# A nanobody on a PilZ domain: reading an interface swap by swap

The target is a PilZ domain-containing protein from Hydrogenovibrio, and the binder is a nanobody. Residues in each chain are numbered in order from the first one shown.

Target sequence: MLFNNPSVHTERAARVRGQTVTVDAVLTEISISGVVVISPKRASIGTRVEVFFEIPAKGYFRELSTTGFVEHFHSADNGFLLGIRFEDVPDEIKDYIQDFIDYKERLHQLGKKTHHKPDNS

Starting binder sequence: QVQLQESGGGLVAAGGSLRLSCAASGNFDDRYVFGWYRQAPGKERELVASIGVLGSANYADSVKGRFTISRDNAKNTVYLAMASLKPEDTAVYYCAAGLLRPGTILLRRPSSYDYWGQGTQVTVSS

Predicted structure:
């Protein structure tokens, strides 16, 4: 769950653009309401940012840009973990994000089947 | 305003290689997505390859494994390395750029790109 919506974990390139600074980051979690990224720079809670990310959705890699606000911030060994709630996401973009979430969830369920050996019956 | 200038086209024998370059200038920044399109006589302009803000590349099925798109941000230049060229690759090749605005998705259609170069001819002979 991320910002009260189902989410998936991933490891994909992202970019966070602030008022004066743009940083390359790593997308680690996504829902239709927001993202978690690992950033080389910290950002204060309430900071408005543009977030760029690319996900496979609807048969192609899709390049998306959204705006959001930093709502959570944590120091981590490899940078700063930022929770960014999307400001105003058009329904079309939510649909593309949901397609990616559904795909990742299907892969996760398939992985559970391949790790569970059937019992002899 | 962004201006795009292609170079590197020409005549090449089937099986040969070319590298196209696209130099970007003007009010350009790191939010631009780039693409290479081609148009053969009597055909619609088609996507060949694109490279995103984050450097991820996409290719048309007809060129996968033969063509490589890349970008050099220090030189504001986008490249298309073309190998194992075939006569059906003969076309005018256009560089295109689009700004990925907040709240939008680049759908890889010609209408999604704001700026276009003049084109460079690639001719592949038998």
């Amino acid at each position: 769950m991320l910002f009260n919506n189902p989410s998936v974990h991933t490891e994909r390139a992202a970019r966070v653009r602030g008022q004066t600074v743009t940083v390359d980051a790593v997308l680690t979690e996504i829902s239709i309401s927001g993202v978690v990224v690992i950033s080389p720079k910290r950002a204060s809670i309430g900071t408005r940012v543009e977030v760029f990310f690319e996900i496979p959705a609807k048969g192609y890699f899709r390049e998306l840009s959204t705006t959001g606000f930093v709502e959570h911030f944590h120091s981590a060994d490899n940078g700063f973990l930022l929770g960014i709630r999307f400001e105003d996401v058009p329904d079309e973009i939510k649909d593309y994000i949901q397609d990616f979430i559904d795909y990742k969830e299907r892969l996760h369920q398939l992985g559970k089947k391949t790790h569970h050996k059937p019992d002899n019956s | 305003q962004v201006q795009l200038q292609e170079s590197g086209g020409g005549l090449v024998a089937a099986g040969g290689s070319l590298r196209l370059s696209c130099a970007a200038s003007g009010n350009f920044d790191d939010r631009y997505v780039f693409g290479w399109y081609r148009q053969a006589p009597g055909k619609e302009r088609e996507l060949v390859a694109s490279i995103g803000v984050l450097g991820s590349a996409n290719y048309a099925d007809s060129v996968k494994g033969r063509f490589t798109i890349s970008r050099d941000n220090a030189k504001n230049t986008v490249y298309l390395a073309m190998a194992s060229l075939k006569p059906e690759d003969t076309a005018v090749y256009y560089c295109a750029a689009g700004l990925l605005r907040p709240g939008t998705i680049l759908l890889r259609r010609p209408s999604s790109y704001d700026y276009w170069g003049q084109g460079t001819q690639v001719t592949v002979s038998s």

Nothing here was measured: the structures are computed models, and each reported effect rests on how a structure prediction model scored the interface.

## The second loop beside Glu54

In step 1, the complex formed by the target and the binder bearing serine 56 to asparagine and asparagine 58 to arginine was likely tighter than with the starting design. Both positions are in CDR2. Ser56 had hydrogen-bonded to the target's Glu54, and Asn56 kept that bond while also resting against the same residue. Asn58 had only grazed the target's Tyr60 and Phe61, whereas Arg58 formed a salt bridge with Glu54 and lay against Phe61. The new pairing of opposite charges may be part of the gain, though the two swaps were not separated. Both were carried forward into the baseline.

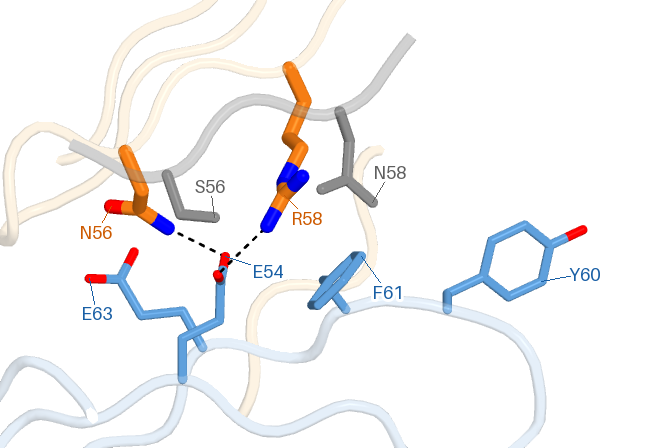
Asparagine 56 and arginine 58 (new side chains orange, old ones gray) near the target's Glu54, Tyr60, Phe61 and Glu63 (blue). Dashes in these pictures mark polar contacts in a single prediction; some don't hold up in repeat predictions, and the text doesn't count them.

## The first loop beside Arg17 and Glu50

In step 2, it seems that the variant with arginine 31 to glutamine and glycine 52 to valine bound the target far less strongly than the baseline. Arg31, in CDR1, had lain along the target's Arg17 and Phe52, with a salt bridge to Glu50 offsetting the nearness of Arg17's matching charge. Gln31 kept the contacts with Arg17 and Phe52 but, being uncharged, lost the bridge. In CDR2, Val52 pressed on the target's Glu63, which Gly52 had only skimmed. The binder's Asp30 also lost its salt bridge with Arg17. Fewer charge pairs may explain the drop, but neither swap was tested alone. The baseline stayed as it was.

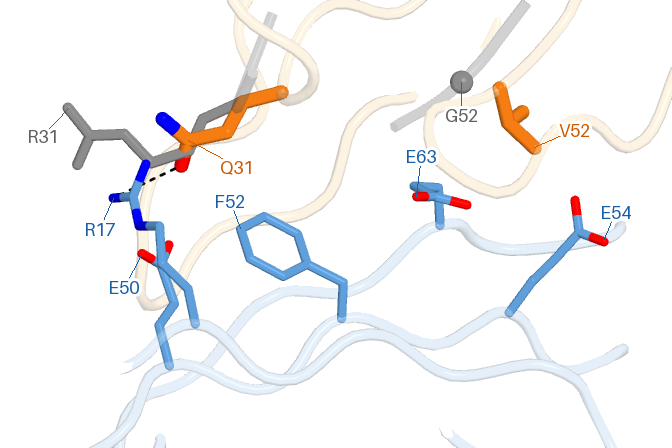
Glutamine 31 and valine 52 near the target's Arg17, Glu50, Phe52, Glu54 and Glu63.

## The third loop along Glu63, Leu64 and Ser65

In step 3, relative to the baseline, arginine 101 to tyrosine and threonine 104 to leucine together seemed to disfavor complex formation with the target. Both residues are in CDR3. Position 101 made only slight contact with the target's Ser65 before and after. Thr104 had shared a backbone-to-backbone hydrogen bond with Ser65; Leu104 lost it and merely skimmed Glu63, Leu64, Ser65 and Ile93. Losing that bond is a plausible reason for the decline, though the pair was tested only together. Neither swap was kept.

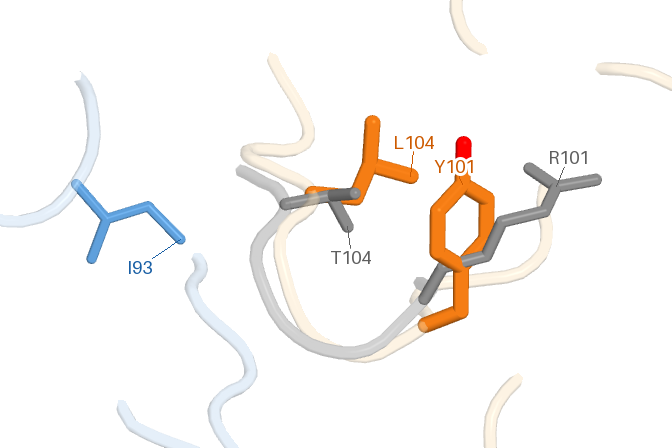
Tyrosine 101 and leucine 104, with the target's Ile93.

In step 4, with leucine 100 to valine and leucine 106 to glutamine, the binder likely ranked below the baseline. Leu100, in CDR3, had nestled against the target's Phe52, Glu63 and Ser65; the smaller Val100 reached only Phe52. Gln106 kept the backbone-to-backbone hydrogen bond that Leu106 had made with Glu63. Elsewhere, Thr104 lost its backbone bond with Ser65, while Asp30 gained a salt bridge with the target's Arg15. The shorter side chain at 100 may have cost useful contact, but the swap at 106 could have contributed too. The baseline was unchanged.

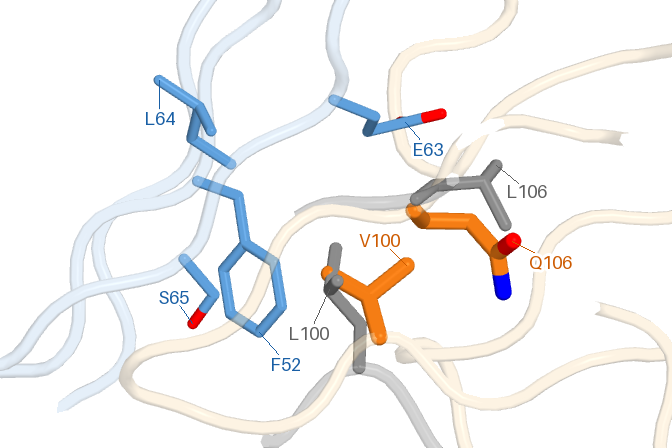
Valine 100 and glutamine 106 near the target's Phe52, Glu63, Leu64 and Ser65.

In step 5, with isoleucine 105 to valine and leucine 106 to phenylalanine, the binder was predicted to hold the target more firmly. Both sit in CDR3. Val105 kept its predecessor's contacts with the target's Arg62, Leu64, Ile93 and Tyr96, and Phe106 kept the backbone-to-backbone bond with Glu63. Nearby, Leu100 now met Leu64 and Leu54 met Ala13, though Leu54 lost a backbone hydrogen bond to Glu63. These small rearrangements do not clearly explain the gain, and the credit cannot be divided. Both swaps joined the baseline.

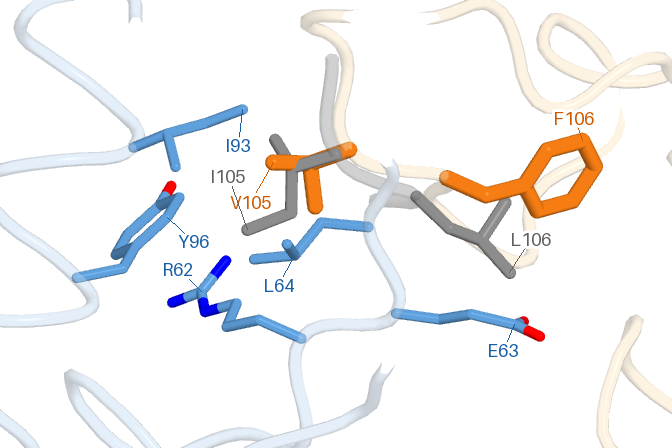
Valine 105 and phenylalanine 106 near the target's Arg62, Glu63, Leu64, Ile93 and Tyr96.

## The greasy patch around Phe52 and its surroundings

In step 6, carrying valine 33 to arginine, glycine 52 to asparagine and leucine 54 to arginine, the binder was probably a much weaker one than the baseline. Arg33, in CDR1, formed a salt bridge with the target's Glu63, which Val33 had scarcely met. In CDR2, Asn52 made only faint contact with Glu54 and Glu63. Leu54 had rested on the target's Ala13, Ala14, Arg15, Phe52 and Phe53; Arg54 gave up both phenylalanines, while its side chain bonded to Ala14's backbone and bridged to Asp24. The binder's Asn56 also lost its bond to Glu54. Trading greasy contact for charge may have been a poor bargain here, but three swaps came at once. None was carried forward.

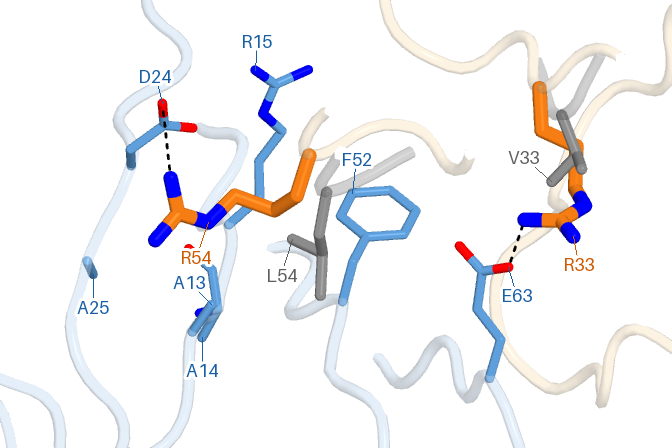
Arginine 33 and arginine 54 near the target's Ala13, Ala14, Arg15, Asp24, Ala25, Phe52 and Glu63.

In step 7, the complex formed by the target and the binder bearing valine 33 to lysine alone was likely looser than with the baseline. Val33 had touched the target's Glu63 only lightly, and Lys33 made no lasting contact at all. Around it, Leu54 lost Ala13, Leu100 lost Leu64, and the binder's Arg108 lost its salt bridge with Glu63. Lysine's positive charge might have been expected to suit Glu63, yet no pairing formed. The longer, charged side chain may instead have disturbed its neighbors. The baseline kept Val33.

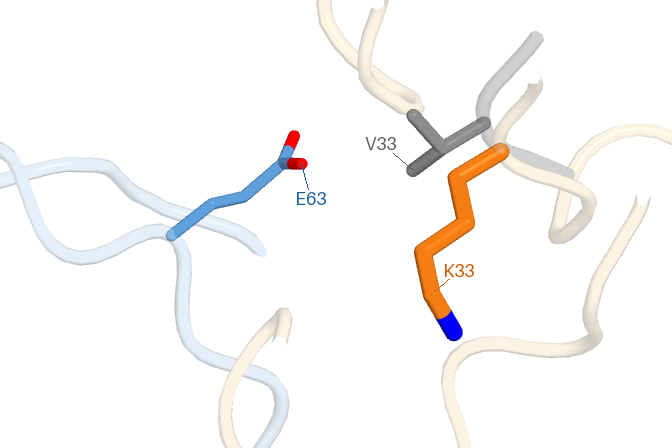
Lysine 33 near the target's Glu63.

In step 8, it seems that the variant with leucine 54 to phenylalanine, leucine 100 to isoleucine and proline 102 to threonine bound the target less strongly than the baseline. In CDR2, Phe54 kept all of Leu54's contacts, with Ala13, Ala14, Arg15, Phe52 and Phe53, and added Glu54. In CDR3, Ile100 lost Ser65 but kept Phe52, Glu63 and Leu64, while Thr102 added a hydrogen bond to Glu50, which Pro102 had only lain against. Against this, Val53 lost its contacts with Arg15 and Phe52, and Arg58 lost Phe61. The bulkier Phe54 may have pushed these neighbors aside, but no single swap can be blamed. All three were dropped.

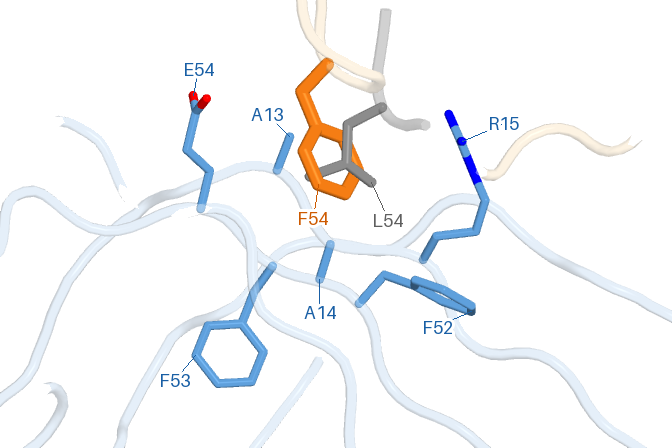
Phenylalanine 54 near the target's Ala13, Ala14, Arg15, Phe52, Phe53 and Glu54.

## Position 56, back beside Glu54

In step 9, relative to the baseline, asparagine 56 to isoleucine, a single swap in CDR2, seemed to favor complex formation with the target. Asn56 had hydrogen-bonded to Glu54; Ile56 gave up that bond and simply lay against the same residue. Leu54 regained its backbone hydrogen bond to Glu63. The contacts explain this only in part. One possible reason is that a greasy side chain gives up less than a polar one when it leaves water. Ile56 entered the baseline.

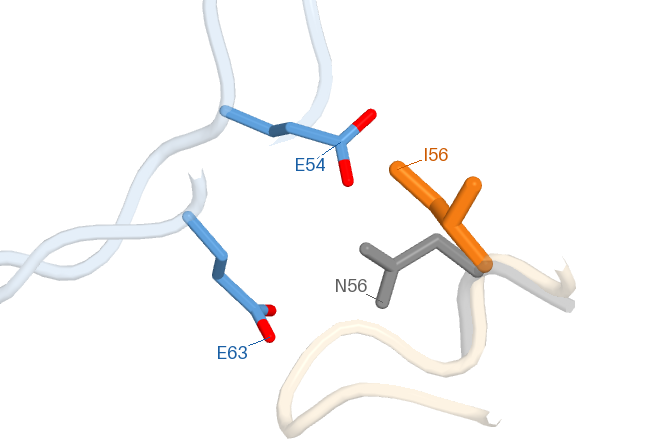
Isoleucine 56 near the target's Glu54 and Glu63.

## Leu100 in the third loop

In step 10, with leucine 100 to asparagine and threonine 104 to serine, the binder likely ranked below the baseline. Leu100 had been in contact with the target's Phe52, Glu63, Leu64 and Ser65. Asn100 kept Phe52 and hydrogen-bonded to Glu63, but lost Leu64 and Ser65. Ser104 preserved Thr104's backbone-to-backbone bond with Ser65. Arg31 even gained a salt bridge with Glu50. A polar side chain probably suits the greasy surroundings of position 100 less well, though the swaps were not isolated. The baseline did not change.

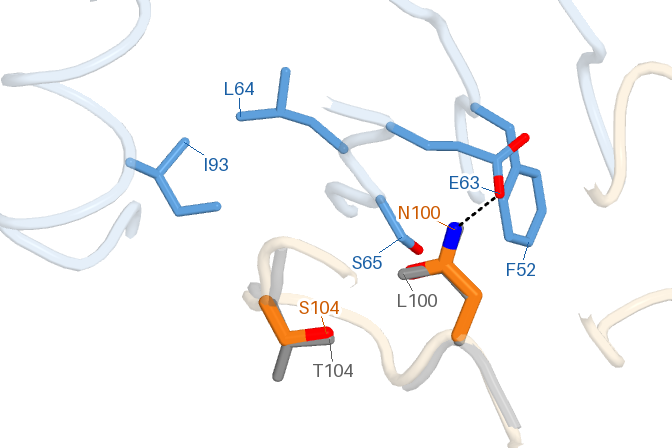
Asparagine 100 and serine 104 near the target's Phe52, Glu63, Leu64, Ser65 and Ile93.

In step 11, with glycine 52 to lysine and leucine 100 to valine, the binder was predicted to hold the target far less firmly. In the baseline, Gly52 had only brushed Glu63, while Leu100 filled its usual place against Phe52, Glu63, Leu64 and Ser65. For this variant the model settled on no trustworthy arrangement, so its new contacts cannot be read. The result therefore does not say which swap did the harm. Both were set aside.

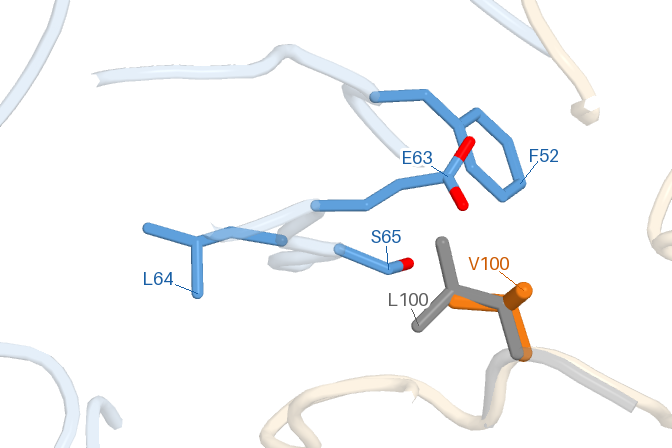
Valine 100 near the target's Phe52, Glu63, Leu64 and Ser65.

In step 12, carrying leucine 100 to glycine and nothing else, the binder was probably a much weaker one than the baseline. Gly100 left only faint contact with Phe52 and Ser65, and lost Glu63 and Leu64 altogether. Pro102 gained contact with the target's Thr67, which evidently did not compensate. With no side chain to offer, glycine probably leaves the greasy contact at this position unmade. Leu100 stayed in the baseline.

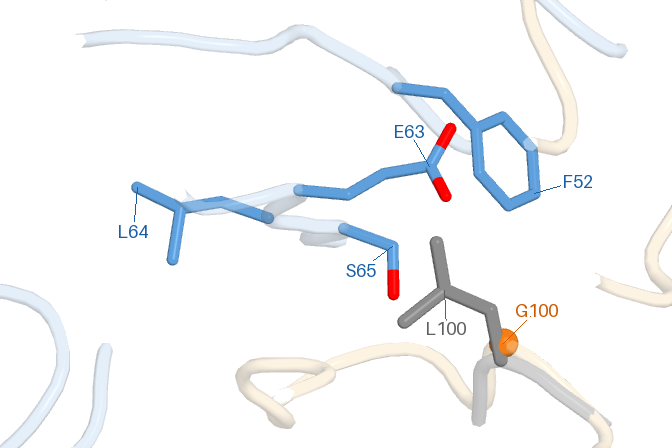
Glycine 100 near the target's Phe52, Glu63, Leu64 and Ser65.

## Arg31 and its neighbors

In step 13, the complex formed by the target and the binder bearing arginine 31 to lysine, valine 33 to leucine and leucine 54 to arginine was likely much looser than with the baseline. Before the swaps, Arg31 lay along Arg17 and Phe52, Val33 grazed Glu63, and Leu54 covered Ala13, Ala14, Arg15, Phe52 and Phe53. Again the model gave no dependable placement, so the new contacts are unknown. Placing a charge at 54 among greasy neighbors is one possible cause, but the three swaps cannot be told apart. The baseline held.

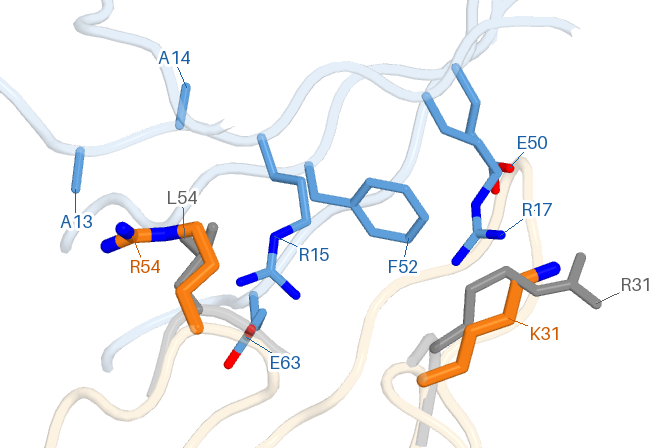
Lysine 31 and arginine 54 near the target's Ala13, Ala14, Arg15, Arg17, Glu50, Phe52 and Glu63.

In step 14, it seems that the variant with arginine 31 to methionine, a lone swap in CDR1, bound the target less strongly than the baseline. Met31 kept Arg31's contacts with Arg17 and Phe52, and it removed the crowding of two positive charges. The contacts alone thus give no reason for the loss. Perhaps a charged side chain is worth having among the target's charged residues here, which methionine cannot offer. Arg31 was retained.

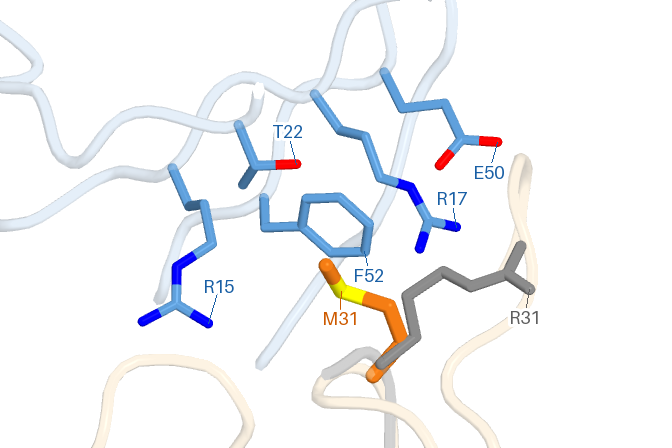
Methionine 31 near the target's Arg15, Arg17, Thr22, Glu50 and Phe52.

## The third loop beside Ser65 and beyond

In step 15, relative to the baseline, isoleucine 56 to tyrosine and glycine 103 to tyrosine together seemed to strongly disfavor complex formation with the target. In CDR2, Tyr56 still met Glu54, and its side chain added contact with Ala13 and a hydrogen bond to that residue's backbone. In CDR3, Tyr103 kept Gly103's backbone-to-backbone bond with Ser65, reached Thr66, Thr67, Val89 and Pro90, and hydrogen-bonded to Thr67. Only Val105's contact with Ile93 was lost. The contacts do not explain so large a drop; two bulky side chains may have carried a cost that they do not show. Neither was kept.

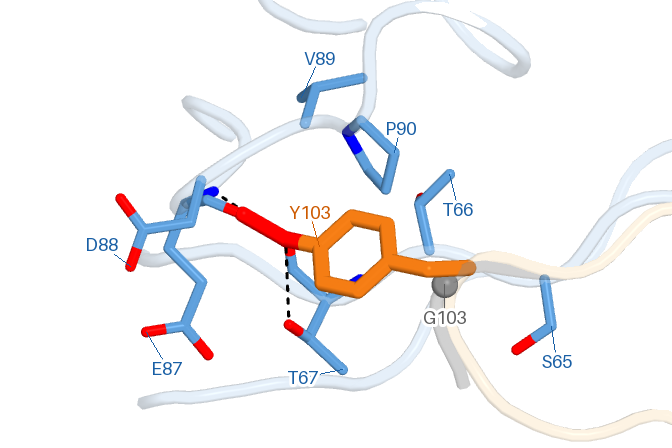
Tyrosine 103 near the target's Ser65, Thr66, Thr67, Glu87, Asp88, Val89 and Pro90.

In step 16, with threonine 104 to serine, arginine 109 to valine and proline 110 to glutamate, all in CDR3, the binder likely ranked above the baseline. Ser104 kept the backbone-to-backbone bond with Ser65. Positions 109 and 110 had no lasting contact with the target before or after. Elsewhere, Arg31 gained a salt bridge with Glu50, Gly103 added a backbone hydrogen bond to Ser65, and Leu107 met Tyr60, while Leu54 lost its backbone bond to Glu63. Any help from 109 and 110 would have to be indirect, and the contacts do not show how. All three swaps entered the baseline.

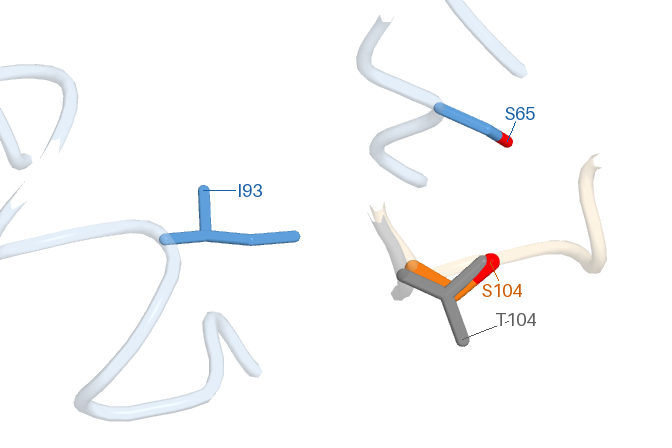
Serine 104 near the target's Ser65 and Ile93.

## Leu54 with its first-loop neighbors

In step 17, with valine 33 to asparagine and leucine 54 to valine, the binder was predicted to hold the target just as firmly. Asn33 hydrogen-bonded to Glu63, which Val33 had only grazed. Val54 lost Phe53 but kept Ala13, Ala14, Arg15 and Phe52, and regained the backbone bond to Glu63. Asp30 gained a salt bridge with Arg15, while Arg108 lost its own with Glu63. Gains and losses may simply have balanced. The baseline was left alone.

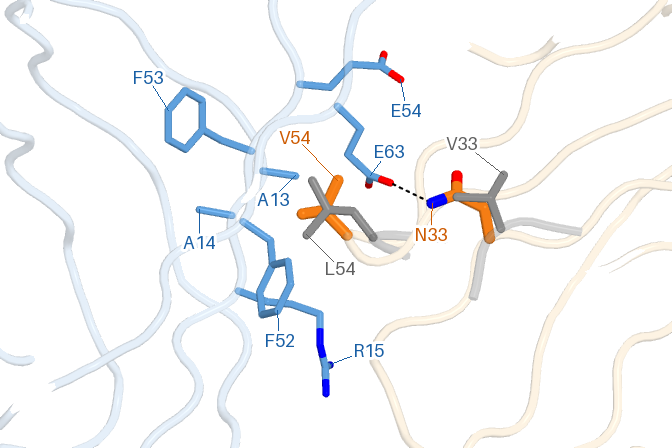
Asparagine 33 and valine 54 near the target's Ala13, Ala14, Arg15, Phe52, Phe53, Glu54 and Glu63.

In step 18, carrying arginine 31 to glutamate and leucine 54 to isoleucine, the binder was probably no different from the baseline. Glu31 exchanged the bridge to Glu50 for one with Arg17, and still lay against Phe52. Ile54 kept every contact of Leu54 and added a backbone bond to Glu63. Asp30 lost its bridge to Arg17, and Arg108 its bridge to Glu63. One set of charge pairs seems to have replaced another. The baseline stood.

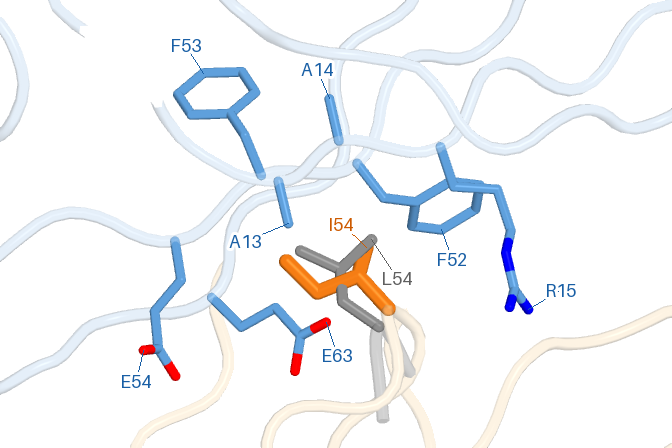
Isoleucine 54 near the target's Ala13, Ala14, Arg15, Phe52, Phe53, Glu54 and Glu63.

## The best design

The best design overall was the one reached in step 16. It differs from the start by isoleucine 56, arginine 58, serine 104, valine 105, phenylalanine 106, valine 109 and glutamate 110, and it is predicted to bind far more strongly than the starting design.

Final binder sequence: QVQLQESGGGLVAAGGSLRLSCAASGNFDDRYVFGWYRQAPGKERELVASIGVLGIARYADSVKGRFTISRDNAKNTVYLAMASLKPEDTAVYYCAAGLLRPGSVFLRVESSYDYWGQGTQVTVSS

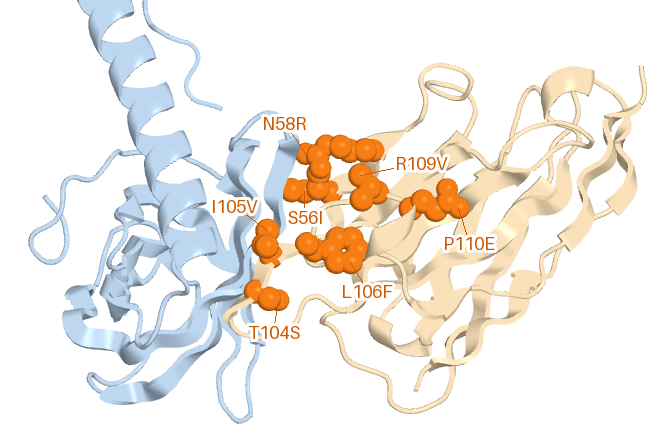
The whole final complex, with the target in pale blue, the binder in pale orange and the side chains that differ from the start as orange spheres.

## What this target wants from a binder

The predictions favor a greasy center. Leucine at 100, against Phe52, Glu63, Leu64 and Ser65, is the clearest case: glycine alone was very costly, and every variant carrying valine, isoleucine or asparagine there also fell, though always with other swaps. Position 54 appears to want a medium-sized greasy side chain. Valine and isoleucine appeared in variants that matched the baseline, while arginine and phenylalanine appeared only in losing combinations.

Around that center, charge seems to matter. Arginine 58 can pair with Glu54, and it arrived in a winning pair. At 31, methionine alone was a loss, yet glutamate in place of arginine came at no net cost alongside isoleucine 54, so the predictions favor a charge able to find a partner rather than one particular sign. Charge is not welcome everywhere: lysine alone at 33 was harmful, despite Glu63 nearby.

Beside Glu54, isoleucine at 56 beat asparagine in a clean comparison, so a hydrogen bond is not always the better choice. Along CDR3, the predictions favor keeping the backbone pairing with Ser65 and Glu63. Serine at 104 preserves it, while leucine lost it in a failing pair. Valine 105 and phenylalanine 106 did well together, with their separate shares unknown.

The things to avoid are a shortened or polar side chain at 100, arginine at 54, and, more tentatively, tyrosines at 56 and 103 together, however many contacts they appear to add. Substitutions of glycine 52 appeared only in losing combinations, so that position remains unresolved, as do the separate roles of 109 and 110.